Mutating a minibinder against an archaeal tRNA uridine(34) hydroxylase N-terminal domain-containing protein

Target sequence: MWTNISAYKFLDMPEFEELREPLKEFCDSHGIYGTILLSPEGINIFLSAPREKIDIFVDHIKSDERFSDIWVKYSESEDCAFRKMNVRLKKEIISMGDPSVKPHEFTGNHIQPRNSKNG

Starting binder: NYHGMSVPEFLDSAMDQIFQTSNPEIRLEILKDLVEIAGDKNVSREERILALWIMAELIDRLEDKVDEETYRWLQKLKPLVQ

Modelled complex:
């Protein structure tokens, strides 16, 4: 059984690059898989691990004053959704003004993902 | 509305689907909706940024699972989310 979290927080983080190595080392040393994205606009977290390790991570991230109020959503799965741990740096978010990136004409059926609420 | 959901509800559902599905068709449909959200000027900046963050994860999971036309489209998206 794998415990999954998603979490995000928008905040001005001009020093975001300094977080990469400590977060990568923390997750690797605890057997935590996933993706953390760091940017000047904030942080996005997708992680999977045994519940004990997820709890350790959540305590760790919330010990940083910048993230003490970060909202964390939990779920469970039979399989781990990640094969590795990656902490990525994204510099500046660029506006999506280019029409050439629009998807092919949408004609598909509705997709009804399971609704998941906090807790 | 995106599949009968508000933008915040859809983004919440999309984040869940990172963990709950490996089906490329479902992931691709979510990605198409996220692109619409990210380019929608009536959606708040924070919600557009969150859409881009989720897109980044989905693109990585899709690019070896799609046909050539879709693969080329994904390559156009990558600079926007990297």
């Amino acid at each position: 059984m794998w415990t999954n979290i998603s979490a995000y927080k928008f905040l001005d983080m001009p020093e975001f690059e300094e977080l990469r190595e400590p977060l990568k080392e923390f997750c690797d040393s605890h057997g935590i898989y996933g993706t953390i994205l760091l940017s000047p606009e904030g942080i996005n977290i997708f992680l999977s691990a045994p519940r004990e390790k997820i709890d350790i991570f959540v305590d760790h991230i919330k010990s940083d004053e910048r993230f003490s109020d970060i909202w964390v959503k939990y779920s469970e799965s039979e399989d781990c959704a990640f094969r590795k741990m990656n902490v990525r740096l994204k510099k500046e978010i660029i506006s999506m003004g280019d029409p050439s990136v629009k998807p092919h004409e949408f004609t598909g059926n509705h997709i009804q993902p399971r609704n998941s609420k906090n807790g | 509305n995106y599949h009968g959901m508000s933008v915040p509800e859809f983004l919440d559902s999309a984040m869940d689907q990172i963990f709950q599905t490996s089906n490329p068709e479902i992931r691709l449909e979510i990605l198409k909706d996220l692109v619409e959200i990210a380019g929608d000027k009536n959606v708040s900046r924070e919600e557009r940024i969150l859409a881009l963050w989720i897109m980044a994860e989905l693109i990585d999971r899709l690019e070896d699972k799609v046909d050539e036309e879709t693969y080329r489209w994904l390559q156009k998206l990558k600079p926007l989310v990297q």

All structures and binding effects here are computer predictions rather than measurements.

1. The first candidate changes the binder's arginine 61 to leucine. In helix 3, Arg61 hydrogen-bonds to the backbone of target Ala81 and rests against target Phe82. It would seem that the mutation leaves predicted affinity higher, making this the baseline. Leu61 only grazes those residues, but the pose shifts and binder Ile18 reaches Phe82, so the gain may come from reseating the binder.

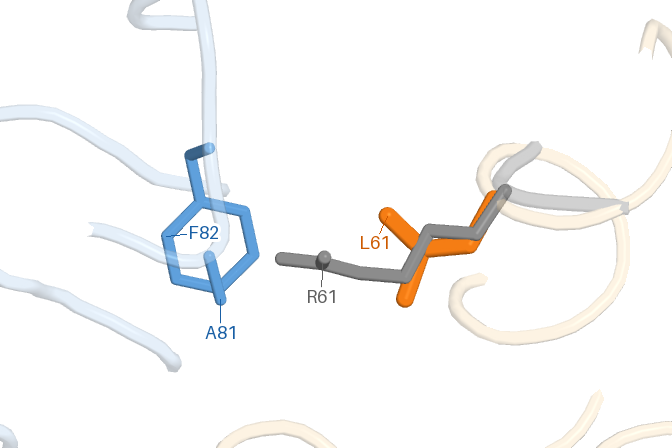
Arginine 61 to leucine beside target Ala81 and Phe82, with the old side chain gray, the new one orange and target residues blue. Each close-up shows one of several predicted models, with close polar atoms joined by dashes; the description keeps to bonds found in a majority of the models.

2. Next come methionine 15 to arginine in helix 1 and leucine 52 to histidine in helix 3. Met15 lies against target Tyr8 and Phe46, and Leu52 against target Met96. With both mutations, the modelled complex seems more tightly bound, and both carry forward. Arg15 keeps the aromatic contacts and hydrogen-bonds to target Ser6, while His52 adds target Ile93. Arginine's greasy stem and polar tip plausibly suit this mixed surface, though either mutation could be responsible.

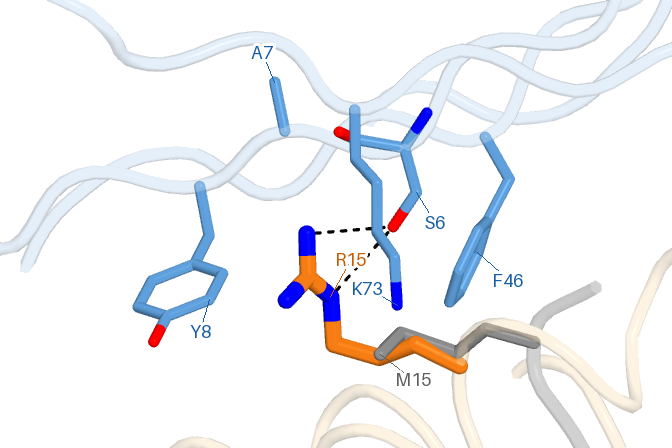
Methionine 15 to arginine, with target Ser6, Tyr8 and Phe46.

3. This candidate pairs lysine 32 to valine (helix 2) with glutamate 57 to tyrosine (helix 3). Lys32 touches target Pro103, while Glu57 hydrogen-bonds to target Thr35 and contacts Phe46 and Phe82. Honestly, the mutant looks like a big step backward in predicted binding. Val32 keeps Pro103 and Tyr57 adds target Leu37 and Asn44, but both Tyr57 and binder Ile18 are now off Phe82. The bulky ring may disturb neighboring packing, although its effect isn't isolated.

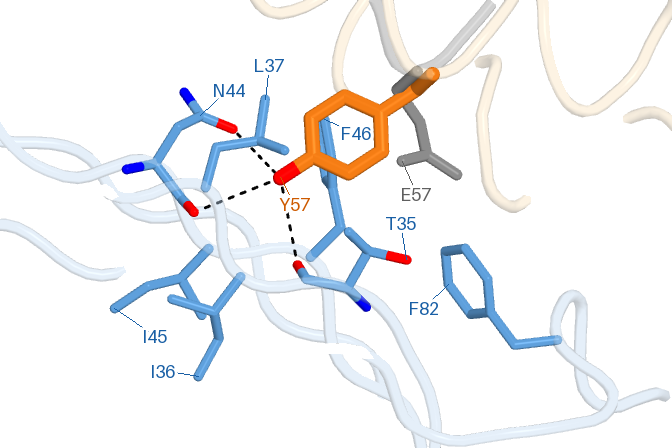
Glutamate 57 to tyrosine, with target Thr35, Leu37, Asn44 and Phe46.

4. Helix 3 takes tryptophan 53 to methionine and methionine 55 to phenylalanine. Trp53 spans target Tyr8, Phe10, Leu37, Glu41 through Asn44, and Lys90, while Met55 brushes target Met96. In silico, affinity falls far below the baseline. Met53 reaches only target Gly42 through Asn44 and Ile93, and Phe55 finds no lasting partner. Losing the broad indole ring is the likelier cause.

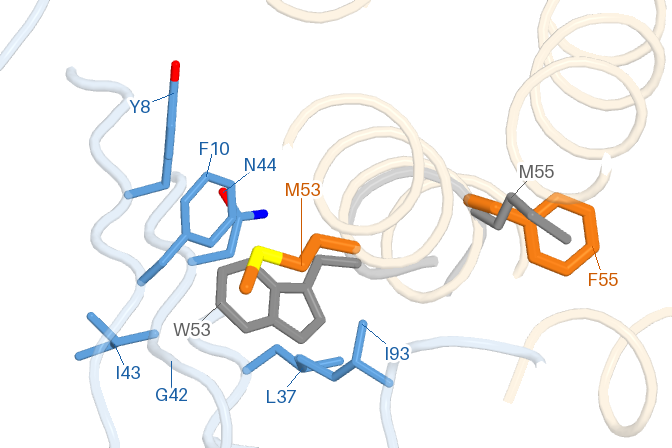
Tryptophan 53 to methionine and methionine 55 to phenylalanine, with target Tyr8, Phe10, Leu37 and Asn44.

5. Lysine 65 to arginine alters a binder loop residue with no stable target contact. It would seem that this leaves predicted affinity where it was, so the baseline stays. The pose shifts and binder Leu80 loses target Met96, but Arg65 keeps the same charge and still engages nothing.

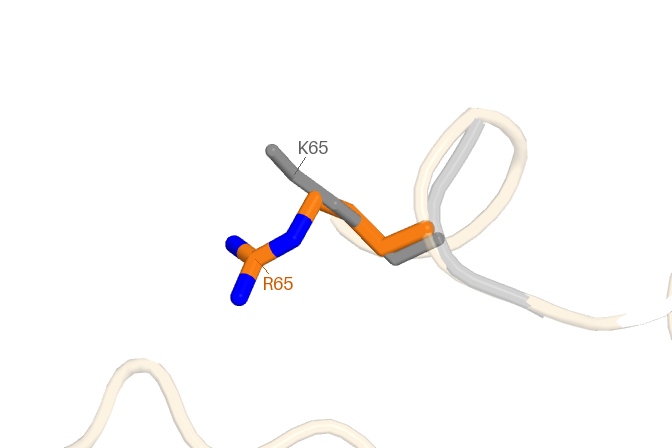
Lysine 65 to arginine, with no target residue close enough to draw.

6. Alanine 38 to leucine enlarges a helix 2 residue that skims target Met96. With this mutation, the modelled complex seems just as tightly bound, and it isn't kept. Leu38 makes no consistent contact, and changes elsewhere may cancel out: binder Leu50 gains target Phe10 while binder His52 loses Met96.

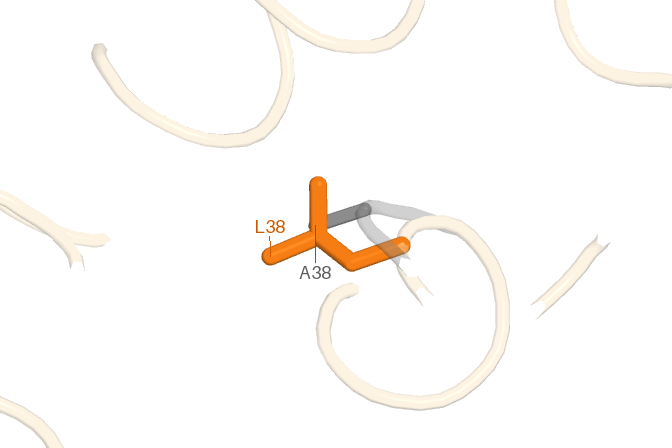
Alanine 38 to leucine, with no target residue in drawing range.

7. In helix 4, lysine 76 to arginine replaces a residue in faint contact with target Val101. Honestly, the mutant looks like a wash in the prediction. Arg76 hydrogen-bonds to the backbone of target Ser100, but such a peripheral bond may be worth little more than one to water.

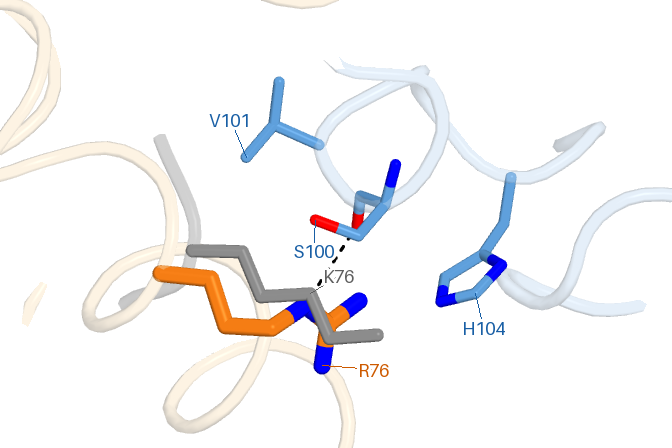
Lysine 76 to arginine, with target Ser100 and Val101.

8. Lysine 65 to arginine returns, alongside leucine 80 to tyrosine in helix 4. Lys65 has no regular partner, and Leu80 sits against target Met96. In silico, affinity improves, and this pair joins the baseline. Tyr80 spreads across target Ile94, Ser95, Met96 and Val101, while Arg65 lands near the like-charged target Arg83. Since Arg65 alone made no difference, the ring covering this largely hydrophobic patch probably explains the gain.

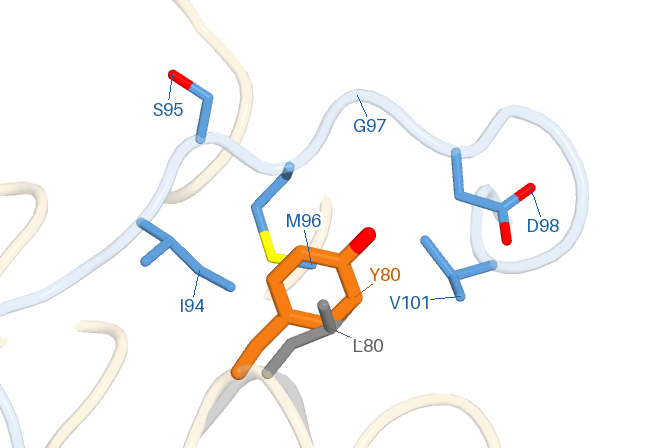
Leucine 80 to tyrosine, with target Ile94, Ser95, Met96 and Val101.

9. Leucine 61 to valine shortens the helix 3 residue grazing target Ala81 and Phe82. It would seem that computed affinity stays put, and so does Leu61. Val61 loses even that light contact, suggesting the earlier gain owed more to removing arginine than to leucine's packing.

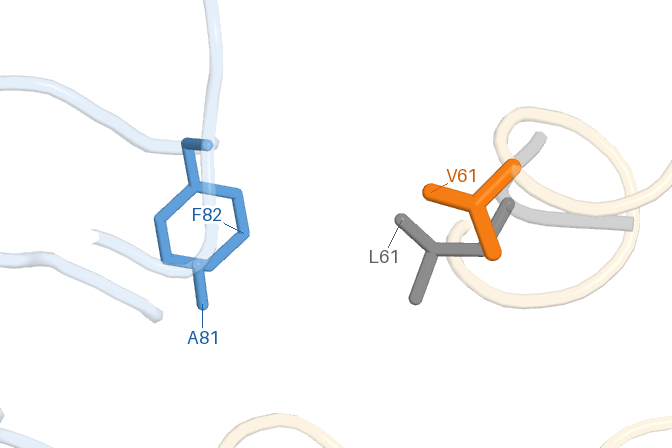
Leucine 61 to valine, with target Ala81 and Phe82.

10. Glutamate 68 to phenylalanine changes a helix 4 residue with no persistent target contact. With this mutation, the predicted complex seems about as tightly bound as the baseline. Phe68 finds no partner either, so its ring presumably has nothing to bury against.

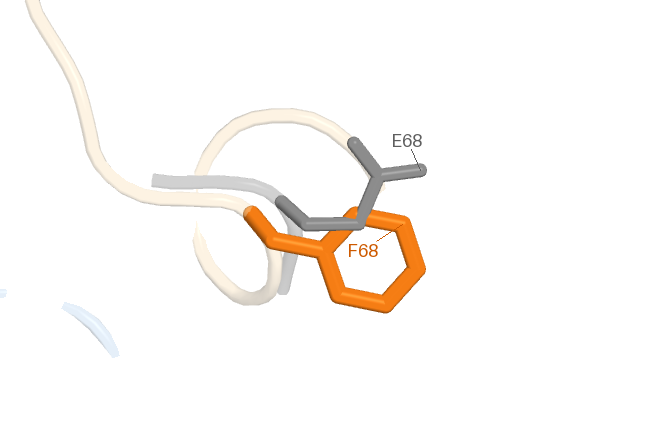
Glutamate 68 to phenylalanine, with no target residue near enough to show.

11. This candidate combines arginine 15 to threonine with tryptophan 53 to valine. Arg15 engages target Ser6, Tyr8 and Phe46, and Trp53 covers its broad patch from target Tyr8 to Lys90. Honestly, the mutant looks like a major step backward in modelled binding. Thr15 keeps only Phe46, and Val53 reaches just target Leu37, Asn44 and Phe46. Both side chains are probably too short, though their effects can't be separated.

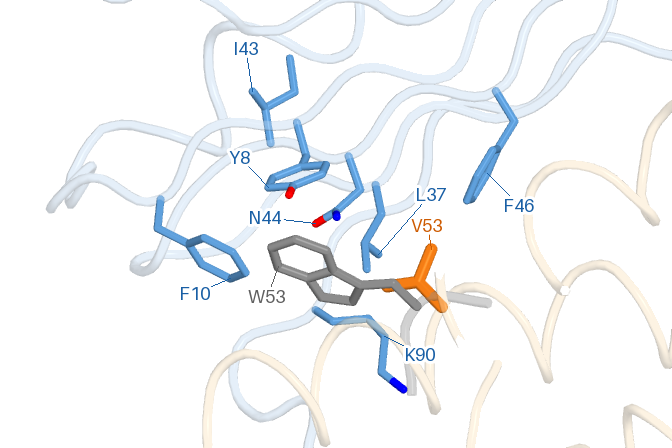
Tryptophan 53 to valine, with target Leu37, Asn44 and Phe46.

12. Arginine 15 to methionine comes with glutamate 57 to alanine. Arg15 hydrogen-bonds to target Ser6 and Glu57 to target Thr35, and both touch target Phe46. In silico, affinity declines relative to the baseline. The new residues still make packing contacts, but both hydrogen bonds vanish, the pose shifts, and binder Arg45 loses its salt bridge to target Glu92. Either missing polar tip could matter.

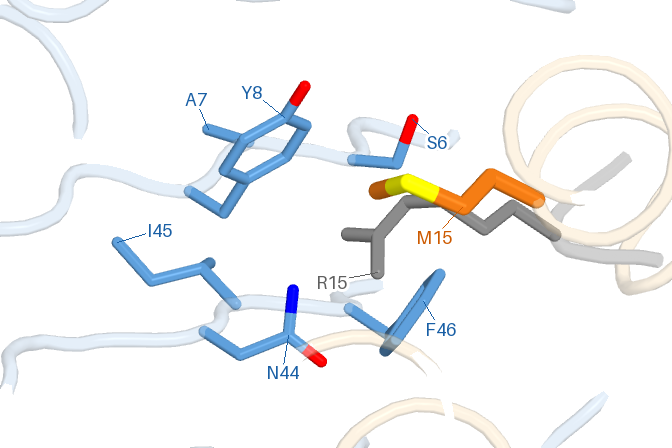
Arginine 15 to methionine, with target Ser6, Tyr8 and Phe46.

13. Tryptophan 73 to tyrosine swaps a helix 4 ring that hydrogen-bonds to the backbone of target Val101 and leans on target Pro103. It would seem that predicted affinity is unchanged, and Trp73 stays. Tyr73 preserves the bond and settles against Val101 instead, so either aromatic donor apparently serves.

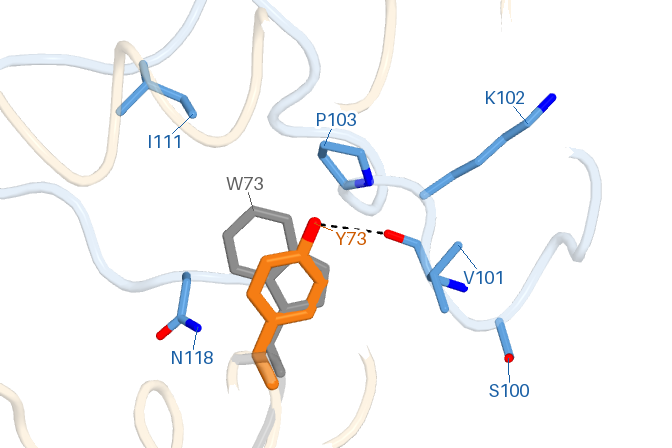
Tryptophan 73 to tyrosine, with target Val101 and Pro103.

14. Next are valine 66 to leucine and tyrosine 80 to proline. Val66 is a loop residue without a firm partner, while Tyr80 covers target Ile94 through Met96 and Val101. With these mutations, the modelled complex seems more loosely bound. Leu66 merely brushes target Glu105, Pro80 loses the whole patch, and the pose shifts, costing helix 2 contacts with target Met96 and Pro103. Proline is the likelier culprit, since it removes the ring and can disrupt a helix.

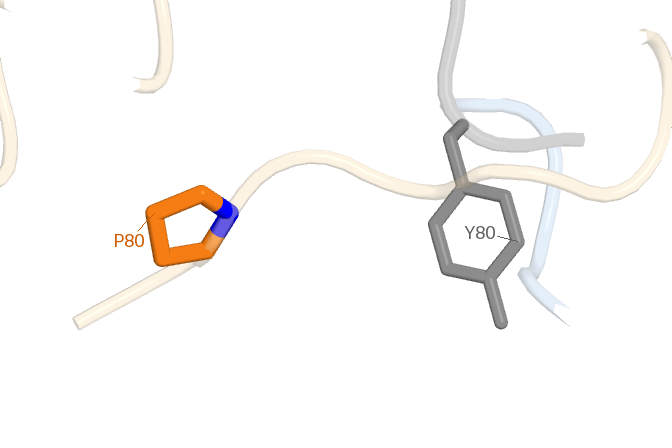
Tyrosine 80 to proline, with no target residue close enough to draw.

15. Alanine 56 to leucine is paired with aspartate 67 to asparagine. Ala56, in helix 3, lightly touches target Leu37 and Arg88, and Asp67, in a loop, meets target Pro113. Honestly, the mutant looks like a step backward in predicted affinity. Leu56 reaches target Lys90, Asn67 loses Pro113, and the pose shifts, shedding contacts with target Ile93, Met96 and Pro103. Leucine may act as a wedge, but the loop mutation could also contribute.

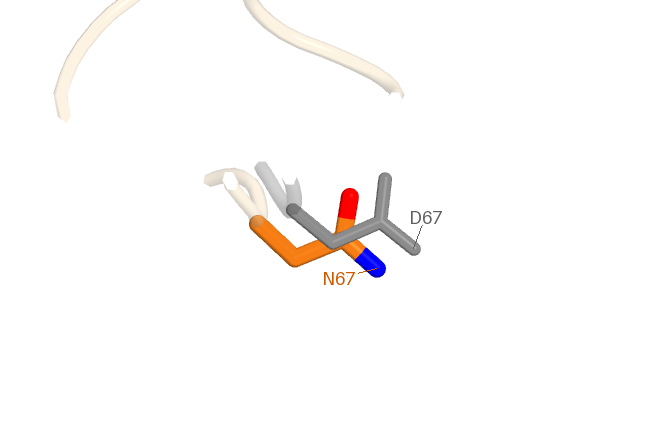
Aspartate 67 to asparagine, with no target residue in drawing range.

16. Proline 79 to lysine alters a helix 4 residue that skims target Ile94. In silico, affinity is on par with the baseline, which stands. Lys79 makes the same marginal contact, so this position probably contributes little.

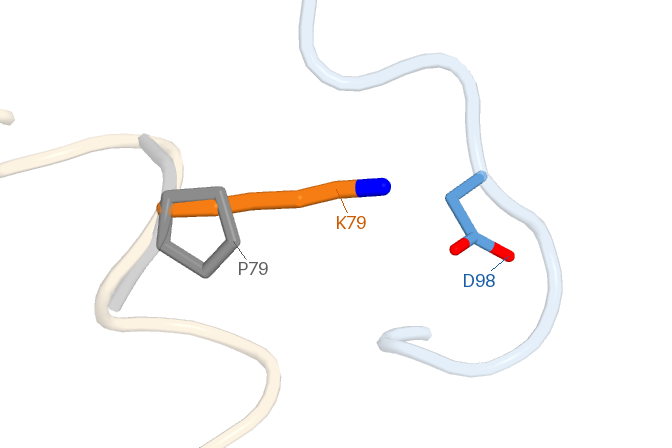
Proline 79 to lysine, with target Asp98.

17. This candidate has arginine 15 to proline and isoleucine 49 to tyrosine. Arg15 bonds to target Ser6 and lies along Tyr8 and Phe46, while Ile49, in helix 3, contacts target Phe10, Glu41 and Ile93. It would seem that the pair leaves predicted affinity far lower. Tyr49 keeps its partners, but Pro15 loses the hydrogen bond and Tyr8. Binder Ile18 also leaves target Phe46 and Phe82, and binder Arg45 loses its salt bridge to Glu41. Proline may distort helix 1, and tyrosine may crowd its neighbors.

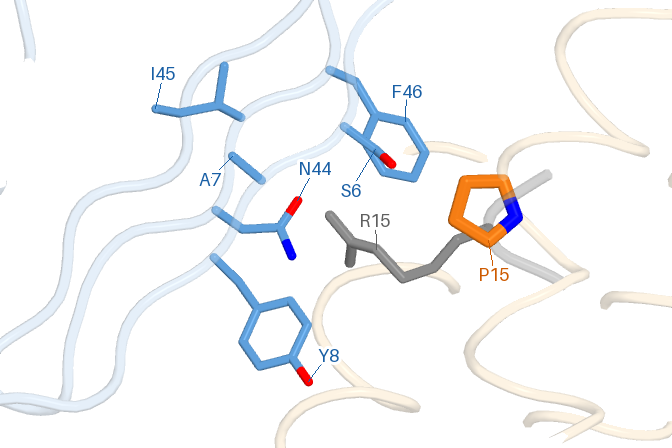
Arginine 15 to proline, with target Ser6, Tyr8 and Phe46.

The best design is candidate 8, carrying Arg15, His52, Leu61, Arg65 and Tyr80. It is predicted to bind far better than the starting binder, with a confidently modelled interface.

Final binder: NYHGMSVPEFLDSARDQIFQTSNPEIRLEILKDLVEIAGDKNVSREERILAHWIMAELIDLLEDRVDEETYRWLQKLKPYVQ

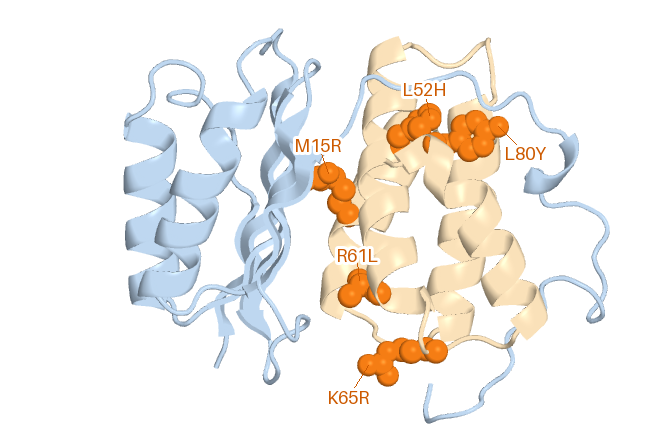
The final complex, with the target pale blue, the binder pale orange and side chains differing from the start as orange spheres.

For this target, the predictions favor large binder rings in two places: Trp53 over the surface around target Phe10, Leu37 and Asn44, and Tyr80 over target Ile94 through Met96 and Val101. They also favor side chains that both pack and hydrogen-bond, with binder Arg15 reaching target Ser6, Glu57 reaching target Thr35, and tryptophan or tyrosine at 73 reaching the backbone of target Val101.

Around these, the best model has hydrophobic binder Ile18 and Phe19 against target Phe46 and Phe82, and binder Ile49 and His52 against target Ile93. Salt bridges join binder Asp12 and Asp16 to target Lys73, and binder Arg45 to target Glu41 and Glu92. At binder position 61, leucine or valine is preferred to arginine.

The predictions argue against shrinking binder residue 53, putting proline at 15 or 80, and adding bulk at 49, 56 or 57, although all these warnings come from paired mutations. The substitutions tried at fringe positions 38, 65, 68, 76 and 79 offer no predicted gain on their own.